Side-chain swaps in a minibinder against a DNA gyrase inhibitor

The target was a DNA gyrase inhibitor from Burkholderiaceae.

Target sequence: MTMREVVIRYVEPIEVLSVDHVGPYMQISKAFDALFGWLAQHNLLAAEMRMIGIFFDDPDVVDENALRSKAGVSLPHPLQVAVTVSPPVSVAHVKGGEYAVLRHKGPYSDLPAAYEWLYGTWLVQSGREAADAPVLEEYLNSPKETAPADLVTEICLPLV

Starting minibinder: MSKEALEAIAEIIRRHPRDPEKRKEKVREFLEEYGDPLKLGRAFWIIDSAYSYALEENGEPPKSLIVDGIELVMSA

Predicted structure:
């Protein structure tokens, strides 16, 4: 029995420093690596950065090699730091509003099952409608030192 | 994040430049002693990724990384 809970939460609009990724969503780590390299070069590394993936396409509709996503970080004090971006980094804007937030514990390879349940069970039963905006994933702990079974990811589905 | 904690992470990374599994092992040991392992684990993610990216791109590790304005020595 898989126990899943969704909390509806207001998310403030935020700016995210990002690197684009085109291709399989499971390979987004390459874009995160480039982003961290760029941040290091510009002395923008911060221990309390939030790691956010932004996912634009439905993998059931769009060919795997054409899927669009962004690897992103939210800086802890963006208004206190003037940031001039340069390739490969750009600014992405996360839409403010209500999100259905599903906290997932487990390997990233299990995320497709979590999405299938979220859309196929929770969303249908909720009576809510998904907004025409990208889905977010926030990575709450580090894949560099956390066992796959202990990874924690928040899936954030925007709602109308 | 304390300067001491960040410097301990940097020490672990620079001692094992081409052994990511050893870096992972040593960081886990350190996290068990530290009072805020979640924040420290994310700091490891950030620093190790920047270090590894520089190593792959340039063929050698960076001399230093600046995190929260603190300069971390990354080479001998």
């Amino acid at each position: 029995m898989t126990m899943r809970e969704v909390v509806i939460r207001y998310v403030e609009p935020i700016e995210v420093l990002s690197v684009d990724h085109v291709g399989p969503y499971m390979q987004i780590s390459k874009a995160f690596d480039a982003l961290f390299g760029w941040l290091a070069q510009h002395n923008l590394l911060a221990a309390e950065m939030r790691m956010i993936g932004i996912f634009f396409d439905d993998p059931d509709v769009v060919d795997e090699n054409a899927l669009r996503s962004k690897a992103g970080v939210s800086l802890p004090h963006p208004l206190q730091v003037a940031v001039t971006v340069s390739p490969p980094v750009s600014v992405a804007h996360v839409k403010g509003g209500e999100y259905a937030v599903l906290r997932h514990k487990g390997p990233y390879s299990d995320l497709p099952a979590a999405y299938e349940w979220l859309y196929g069970t929770w969303l249908v039963q909720s009576g809510r409608e998904a907004a025409d905006a990208p889905v977010l994933e926030e990575y709450l702990n580090s894949p560099k030192e956390t066992a796959p079974a202990d990874l924690v990811t928040e899936i954030c589905l925007p709602l109308v | 994040m304390s300067k001491e904690a960040l410097e301990a992470i940097a020490e672990i990374i620079r001692r094992h430049p081409r052994d990511p599994e050893k870096r992972k092992e040593k960081v886990r040991e350190f996290l068990e002693e530290y009072g805020d392992p979640l924040k420290l684990g994310r700091a490891f993610w950030i620093i190790d990724s920047a270090y590894s990216y520089a190593l792959e791109e340039n063929g050698e590790p960076p001399k230093s990384l600046i995190v929260d304005g603190i300069e971390l020595v990354m080479s001998a």

All structures and binding outcomes described here were predicted by computation, and none was measured.

1. The first swap, W45D, was predicted to impair binding relative to the starting design, which remained the reference. In the binder's third helix, W45 had lain against target F36, M51, Y139 and the loop from N141 to K144. Aspartate hydrogen-bonded to target S142 and still touched K144, but lost the rest. A small, charged group was probably a poor substitute for an indole ring on this largely nonpolar patch.

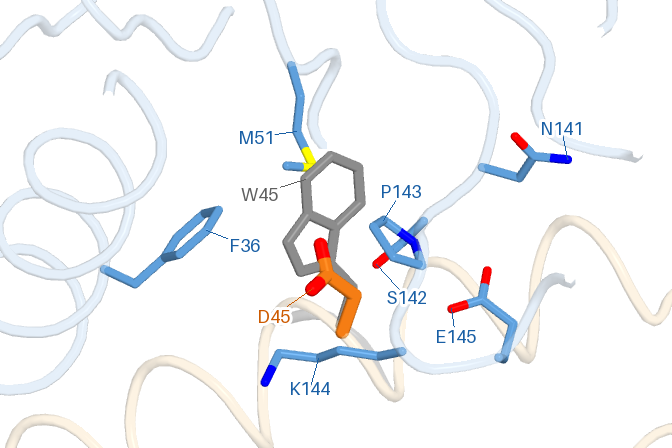
W45D, with the old side chain in gray, the new one in orange and target residues, including F36, M51, S142 and K144, in blue. Only one of the repeated predictions is pictured each time, with dashes for its possible hydrogen bonds; the description keeps to bonds found in a majority of the models.

2. With K24Y, predicted affinity fell sharply. K24, in the binder's second helix, had rested against target E145, and the variant could not be placed reliably on the target. Exchanging a flexible, positive chain for a bulky ring may have been unfavorable beside that glutamate.

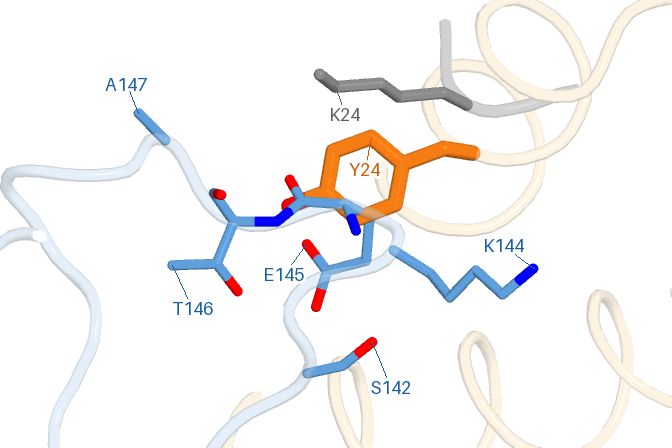
K24Y laid onto the earlier design's pose, with target S142 and K144 through A147.

3. F44L ranked far worse than the reference. The phenylalanine, in the binder's third helix, had packed against target K144 and E145, and no dependable binding arrangement emerged with leucine. Since leucine is also hydrophobic, the ring's size or flat face may have mattered.

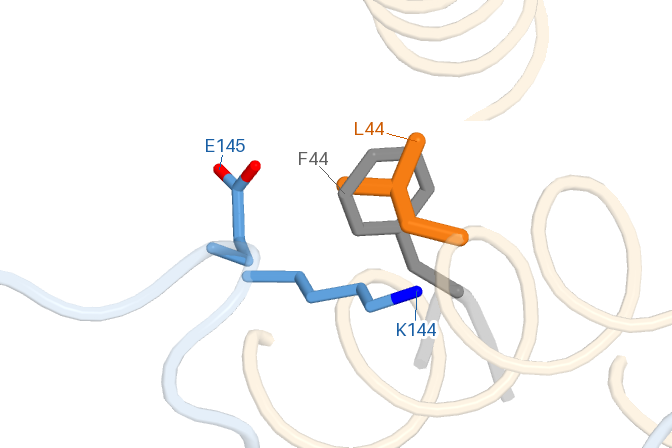
F44L beside target K144 and E145.

4. The predicted effect of G41Y together with A43F was strongly negative. Binder G41, in the loop before the third helix, had only grazed target S142 and E145, as binder A43 had grazed target A47. The variant's placement was uncertain. There may have been too little room for aromatic rings, though neither swap was tested alone.

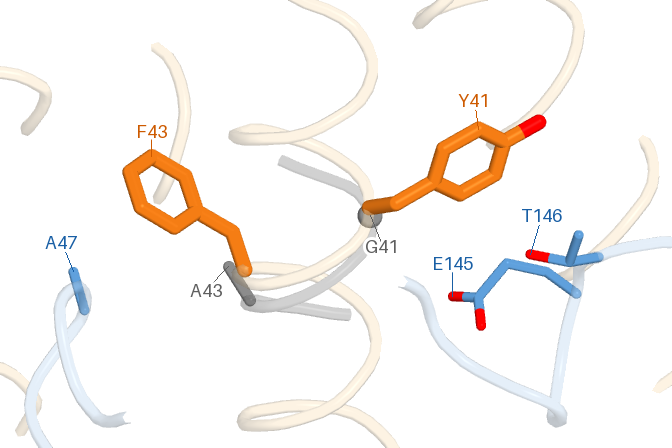
G41Y and A43F with target A47, E145 and T146.

5. A50M scored below the reference. The alanine, in the binder's third helix, had scarcely reached target F36, A40 and L45. Methionine packed against target F36, G37 and A40, but binder W45 lost target N141, binder I46 lost target A47 and binder Y53 lost target D33. The longer chain seemed to gain contact at its neighbors' expense.

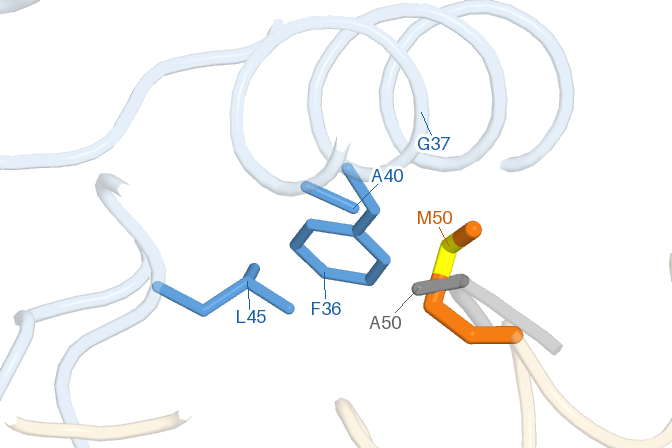
A50M with target F36, G37, A40 and L45.

6. Combining L31F with F44L was predicted to impair binding severely. Binder L31, in the second helix, had shared target E145 with binder F44, and the double variant gave no trustworthy complex. F44L alone had done likewise, so this round showed only that a ring at position 31 did not rescue it.

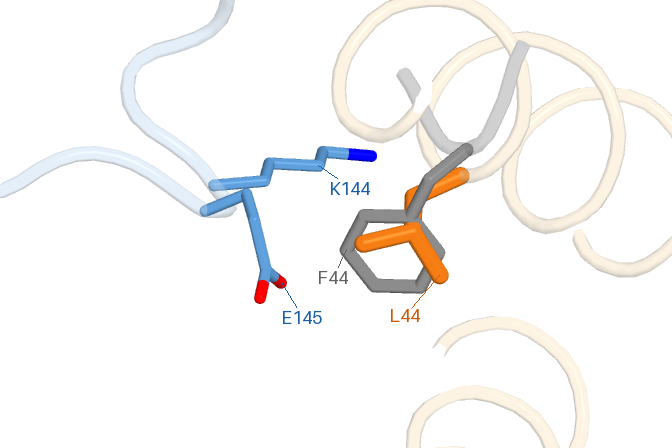
F44L, from the double swap, with target K144 and E145.

7. Predicted affinity dropped steeply with D48N. From the binder's third helix, D48 had packed against target K144 and formed a salt bridge with it. The asparagine variant had no well-defined position on the target. Because asparagine keeps roughly the same shape without the charge, the ion pair was the likely requirement.

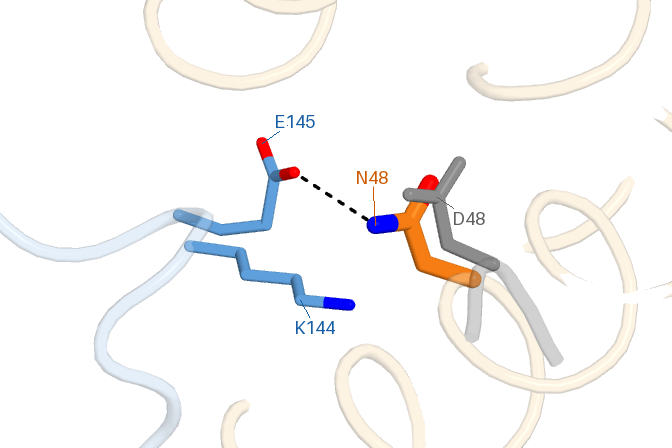
D48N near target K144 and E145.

8. R42Y was predicted to improve binding and became the reference. At the start of the binder's third helix, arginine had offered just a hydrogen bond to the backbone of target L140. Tyrosine packed against target M51, L140 and N141 and hydrogen-bonded to the backbone of M51 and Y139. A ring with a polar tip appeared to suit a site where nonpolar side chains lay beside accessible backbone.

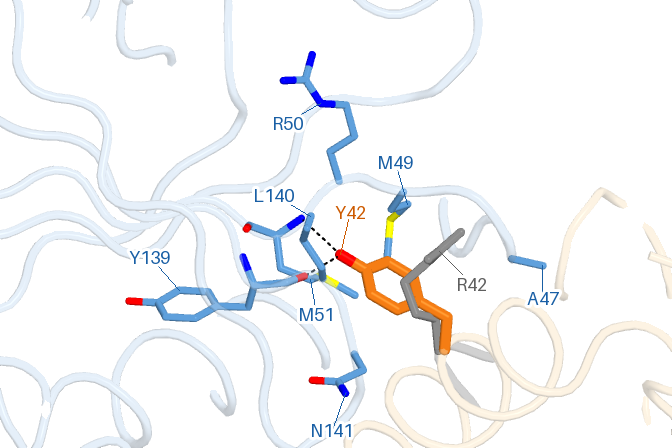
R42Y among target residues including M49, M51, Y139, L140 and N141.

9. I46L ranked worse than the new reference. In the binder's third helix, isoleucine had touched target L45, A47, M49 and M51. Leucine kept the methionines but traded L45 and A47 for target F36, while binder Y42 lost target N141 and binder V67 lost target A46. With size unchanged, the position of the side-chain branch probably made the difference.

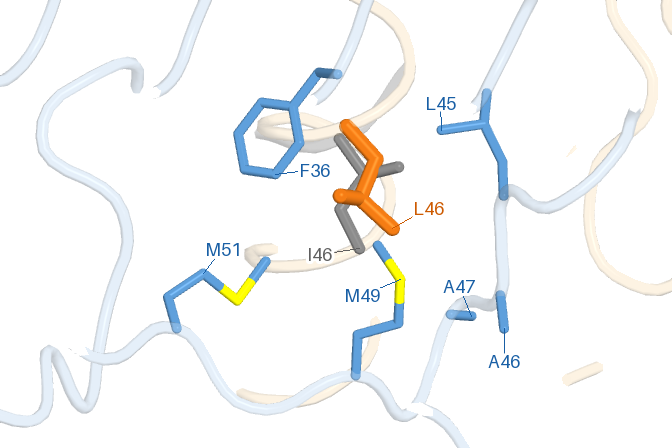
I46L with target F36, L45, A46, A47, M49 and M51.

10. L38E had a large negative predicted effect. The leucine, in a binder loop, had leaned on target N141, whereas glutamate only brushed target L140. Binder Y42 gained a hydrogen bond to that residue's backbone, and binder V67 lost target A46. Lost packing may have contributed, but these modest changes did not explain the size of the fall.

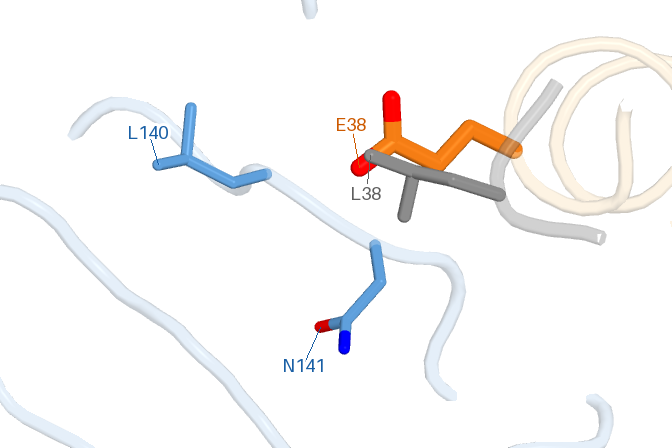
L38E beside target L140 and N141.

11. The pair R28E and K39Y scored far below the reference. In the binder's second helix, E28 still touched target E145 but lacked arginine's hydrogen bond to its backbone, and it placed one acid beside another. In the binder loop, Y39 replaced a salt bridge to target E48 with packing against A47 and E48. Either swap could have been responsible.

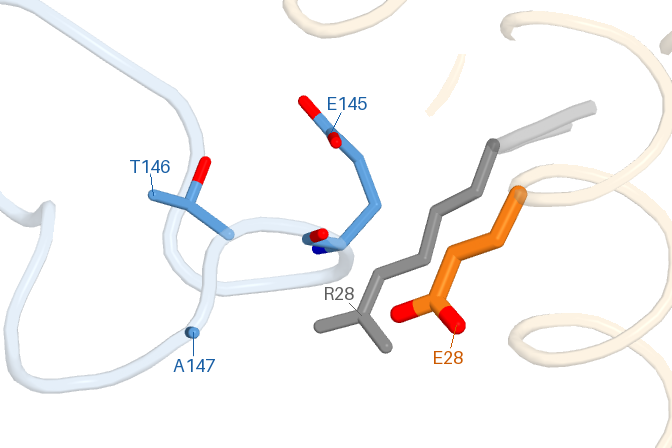
R28E with target E145, T146 and A147.

12. S49D greatly lowered predicted affinity. The serine, in the binder's third helix, had sat against target F36. Aspartate kept that contact and gained a salt bridge to target K144, but it also came close to target D33, and binder V27 and R28 lost their packing against target E145. Repulsion between the aspartates plausibly outweighed the new ion pair.

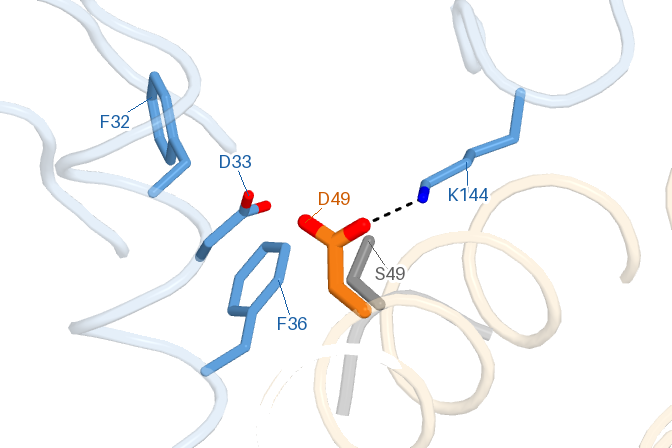
S49D with target F32, D33, F36 and K144.

13. L38E combined with S49G ranked better, and both swaps joined R42Y in the reference. Binder E38 made no persistent contact where leucine had met target N141, G49 only skimmed target D33, F36 and K144, and binder I66 lost its packing against target N43. Since L38E alone had ranked far worse, glycine made the difference in this background, although it was never tried alone. The contacts did not explain the gain; removing the side chain may have eased the helix's fit.

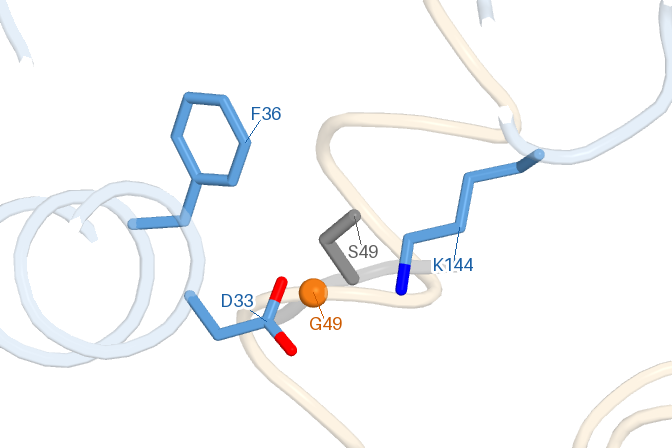
S49G with target D33, F36 and K144.

14. Predicted affinity rose with K39E, which was carried into the reference. By then the loop lysine hardly touched target E48, and glutamate found no lasting partner. However, binder Y42 gained a backbone-to-backbone hydrogen bond with target A47, packing against target M49 and a hydrogen bond to the backbone of target L140. Binder K24 and V27 lost target E145, and binder G41 lost its bond to target S142. The benefit was probably indirect, through a reseating of Y42.

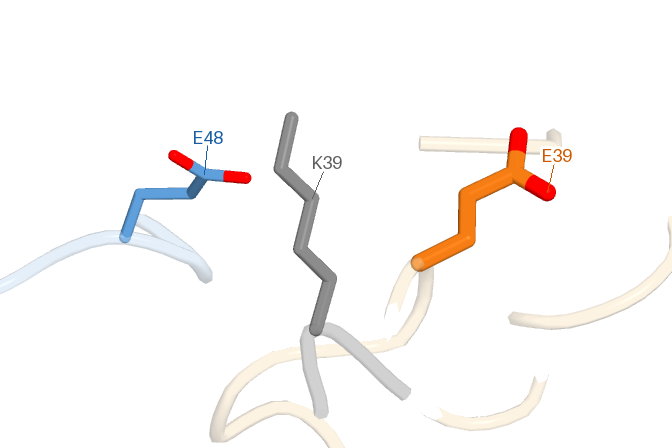
K39E with target E48.

15. L40F was predicted to impair binding. This binder loop residue had made only glancing contact with target A47, and phenylalanine had no stable hold on the target, although binder M1 now reached A47. The interface offered no clear reason for the decline.

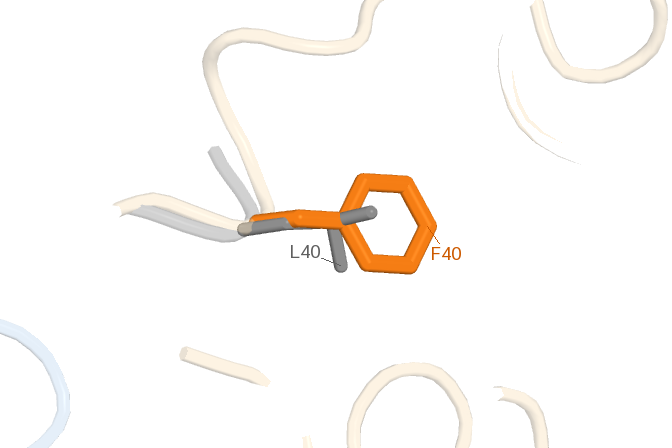
L40F, with no target residue close enough to be drawn.

16. Y42S with Y53M ranked far below the reference. Binder Y42 had spanned target A47, M49, M51 and Y139 through S142, while Y53, farther along the same helix, had covered target D33, A34 and G37. No reliable complex was obtained. Losing both rings probably removed much of the helix's grip, but their shares could not be separated.

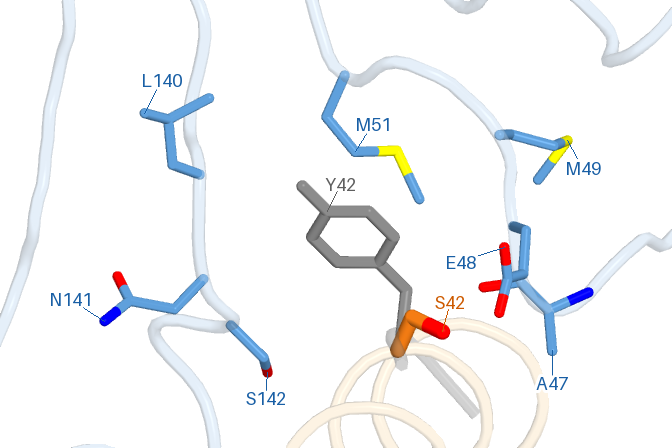
Y42S laid onto the earlier design's pose, with target residues including A47, M49, M51, L140 and N141.

17. For A50R with Y53F, the predicted effect was heavily negative. Binder A50 had packed against target F36, and binder Y53 against target D33, A34 and G37; the variant's binding mode was unresolved. A long, charged arginine may have fitted poorly where methionine had already been unfavorable, but loss of the tyrosine hydroxyl could also have mattered.

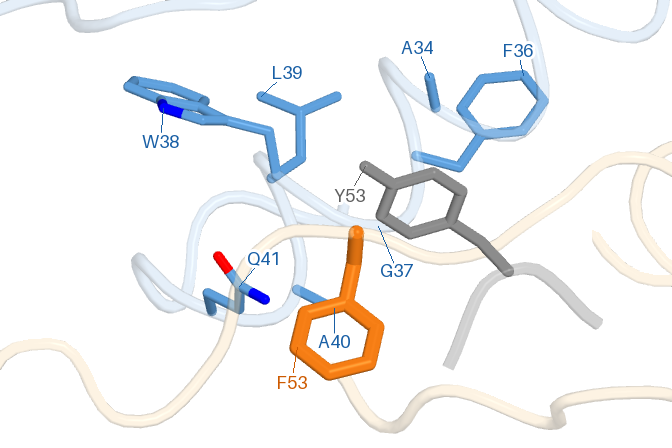
Y53F laid onto the earlier design's pose, with target A34 and F36 through Q41.

18. I46A and I66F together scored below the reference. Binder I46 had touched target F36, L45 and M49, of which alanine kept only F36. In the binder's strand, F66 packed against target N43, which isoleucine had merely grazed. Binder Y42 also lost its bond to target A47 and its contact with M49. The added packing at the edge seemed not to repay the losses at the center, though neither swap was isolated.

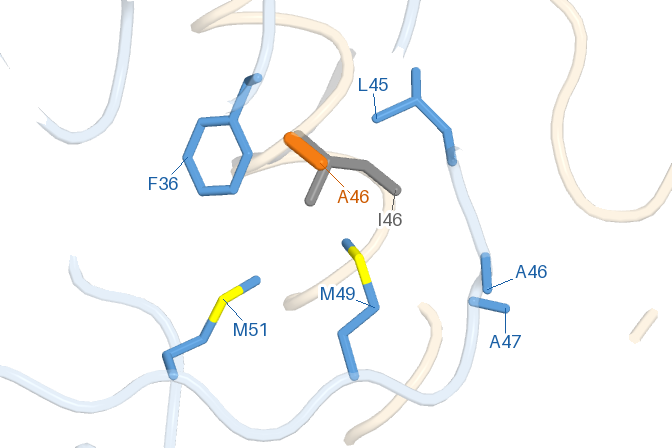
I46A with target F36, L45, A46, A47, M49 and M51.

19. With L31T, predicted affinity fell a long way. The second-helix leucine had rested on target E145, which the shorter, polar threonine did not consistently reach. Binder K24, V27 and G41 recovered the contacts lost in round 14, while Y42 gave up those it had gained there. This reversal suggested that L31 helped maintain the seating of the wider interface.

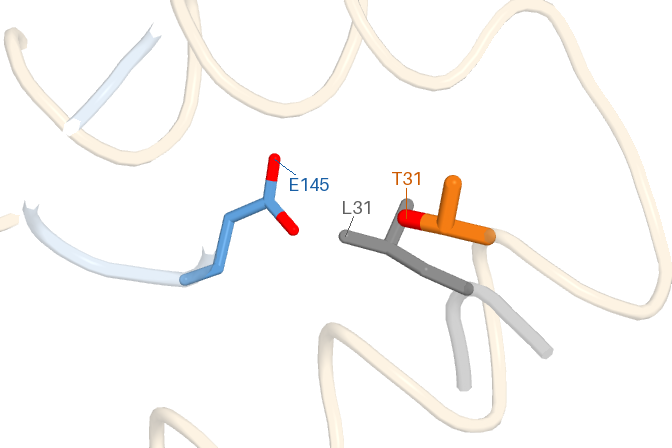
L31T with target E145.

The best design was the reference from round 14, carrying L38E, K39E, R42Y and S49G. It ranked far better than the start, and its interface was predicted with confidence.

Final minibinder: MSKEALEAIAEIIRRHPRDPEKRKEKVREFLEEYGDPEELGYAFWIIDGAYSYALEENGEPPKSLIVDGIELVMSA

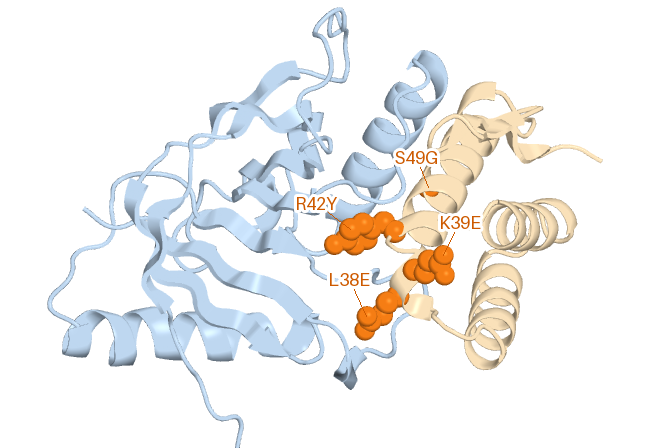
The whole final complex, with the target in pale blue, the binder in pale orange and the side chains that differ from the start as orange spheres.

The predictions favored an interface carried by the binder's third helix. Tyrosine at 42 combined packing around target M49, M51 and L140 with hydrogen bonds to the target backbone. Tryptophan at 45 covered target F32, F36, M51 and Y139, and isoleucine at 46 fitted against target F36, L45 and M49. Target K144 and E145 were best met by phenylalanine at 44, a negative charge at 48 and, from the second helix, lysine at 24 and leucine at 31. Binder R28, Y53, V67 and D68 added contacts whose individual worth was not tested.

Near target F36, the predictions favored small side chains: alanine at binder position 50 and, at least alongside E38, glycine at 49. Glutamate was preferred to lysine at 39 despite making no lasting contact. They disfavored aspartate at 45 or 49, neutralizing binder D48, introducing E38 without G49, and the aromatic rings tried at 24, at 40, and at 41 and 43 together. Even a new salt bridge or extra packing ranked worse when it came with a nearby like charge or displaced neighboring contacts, as with S49D and A50M.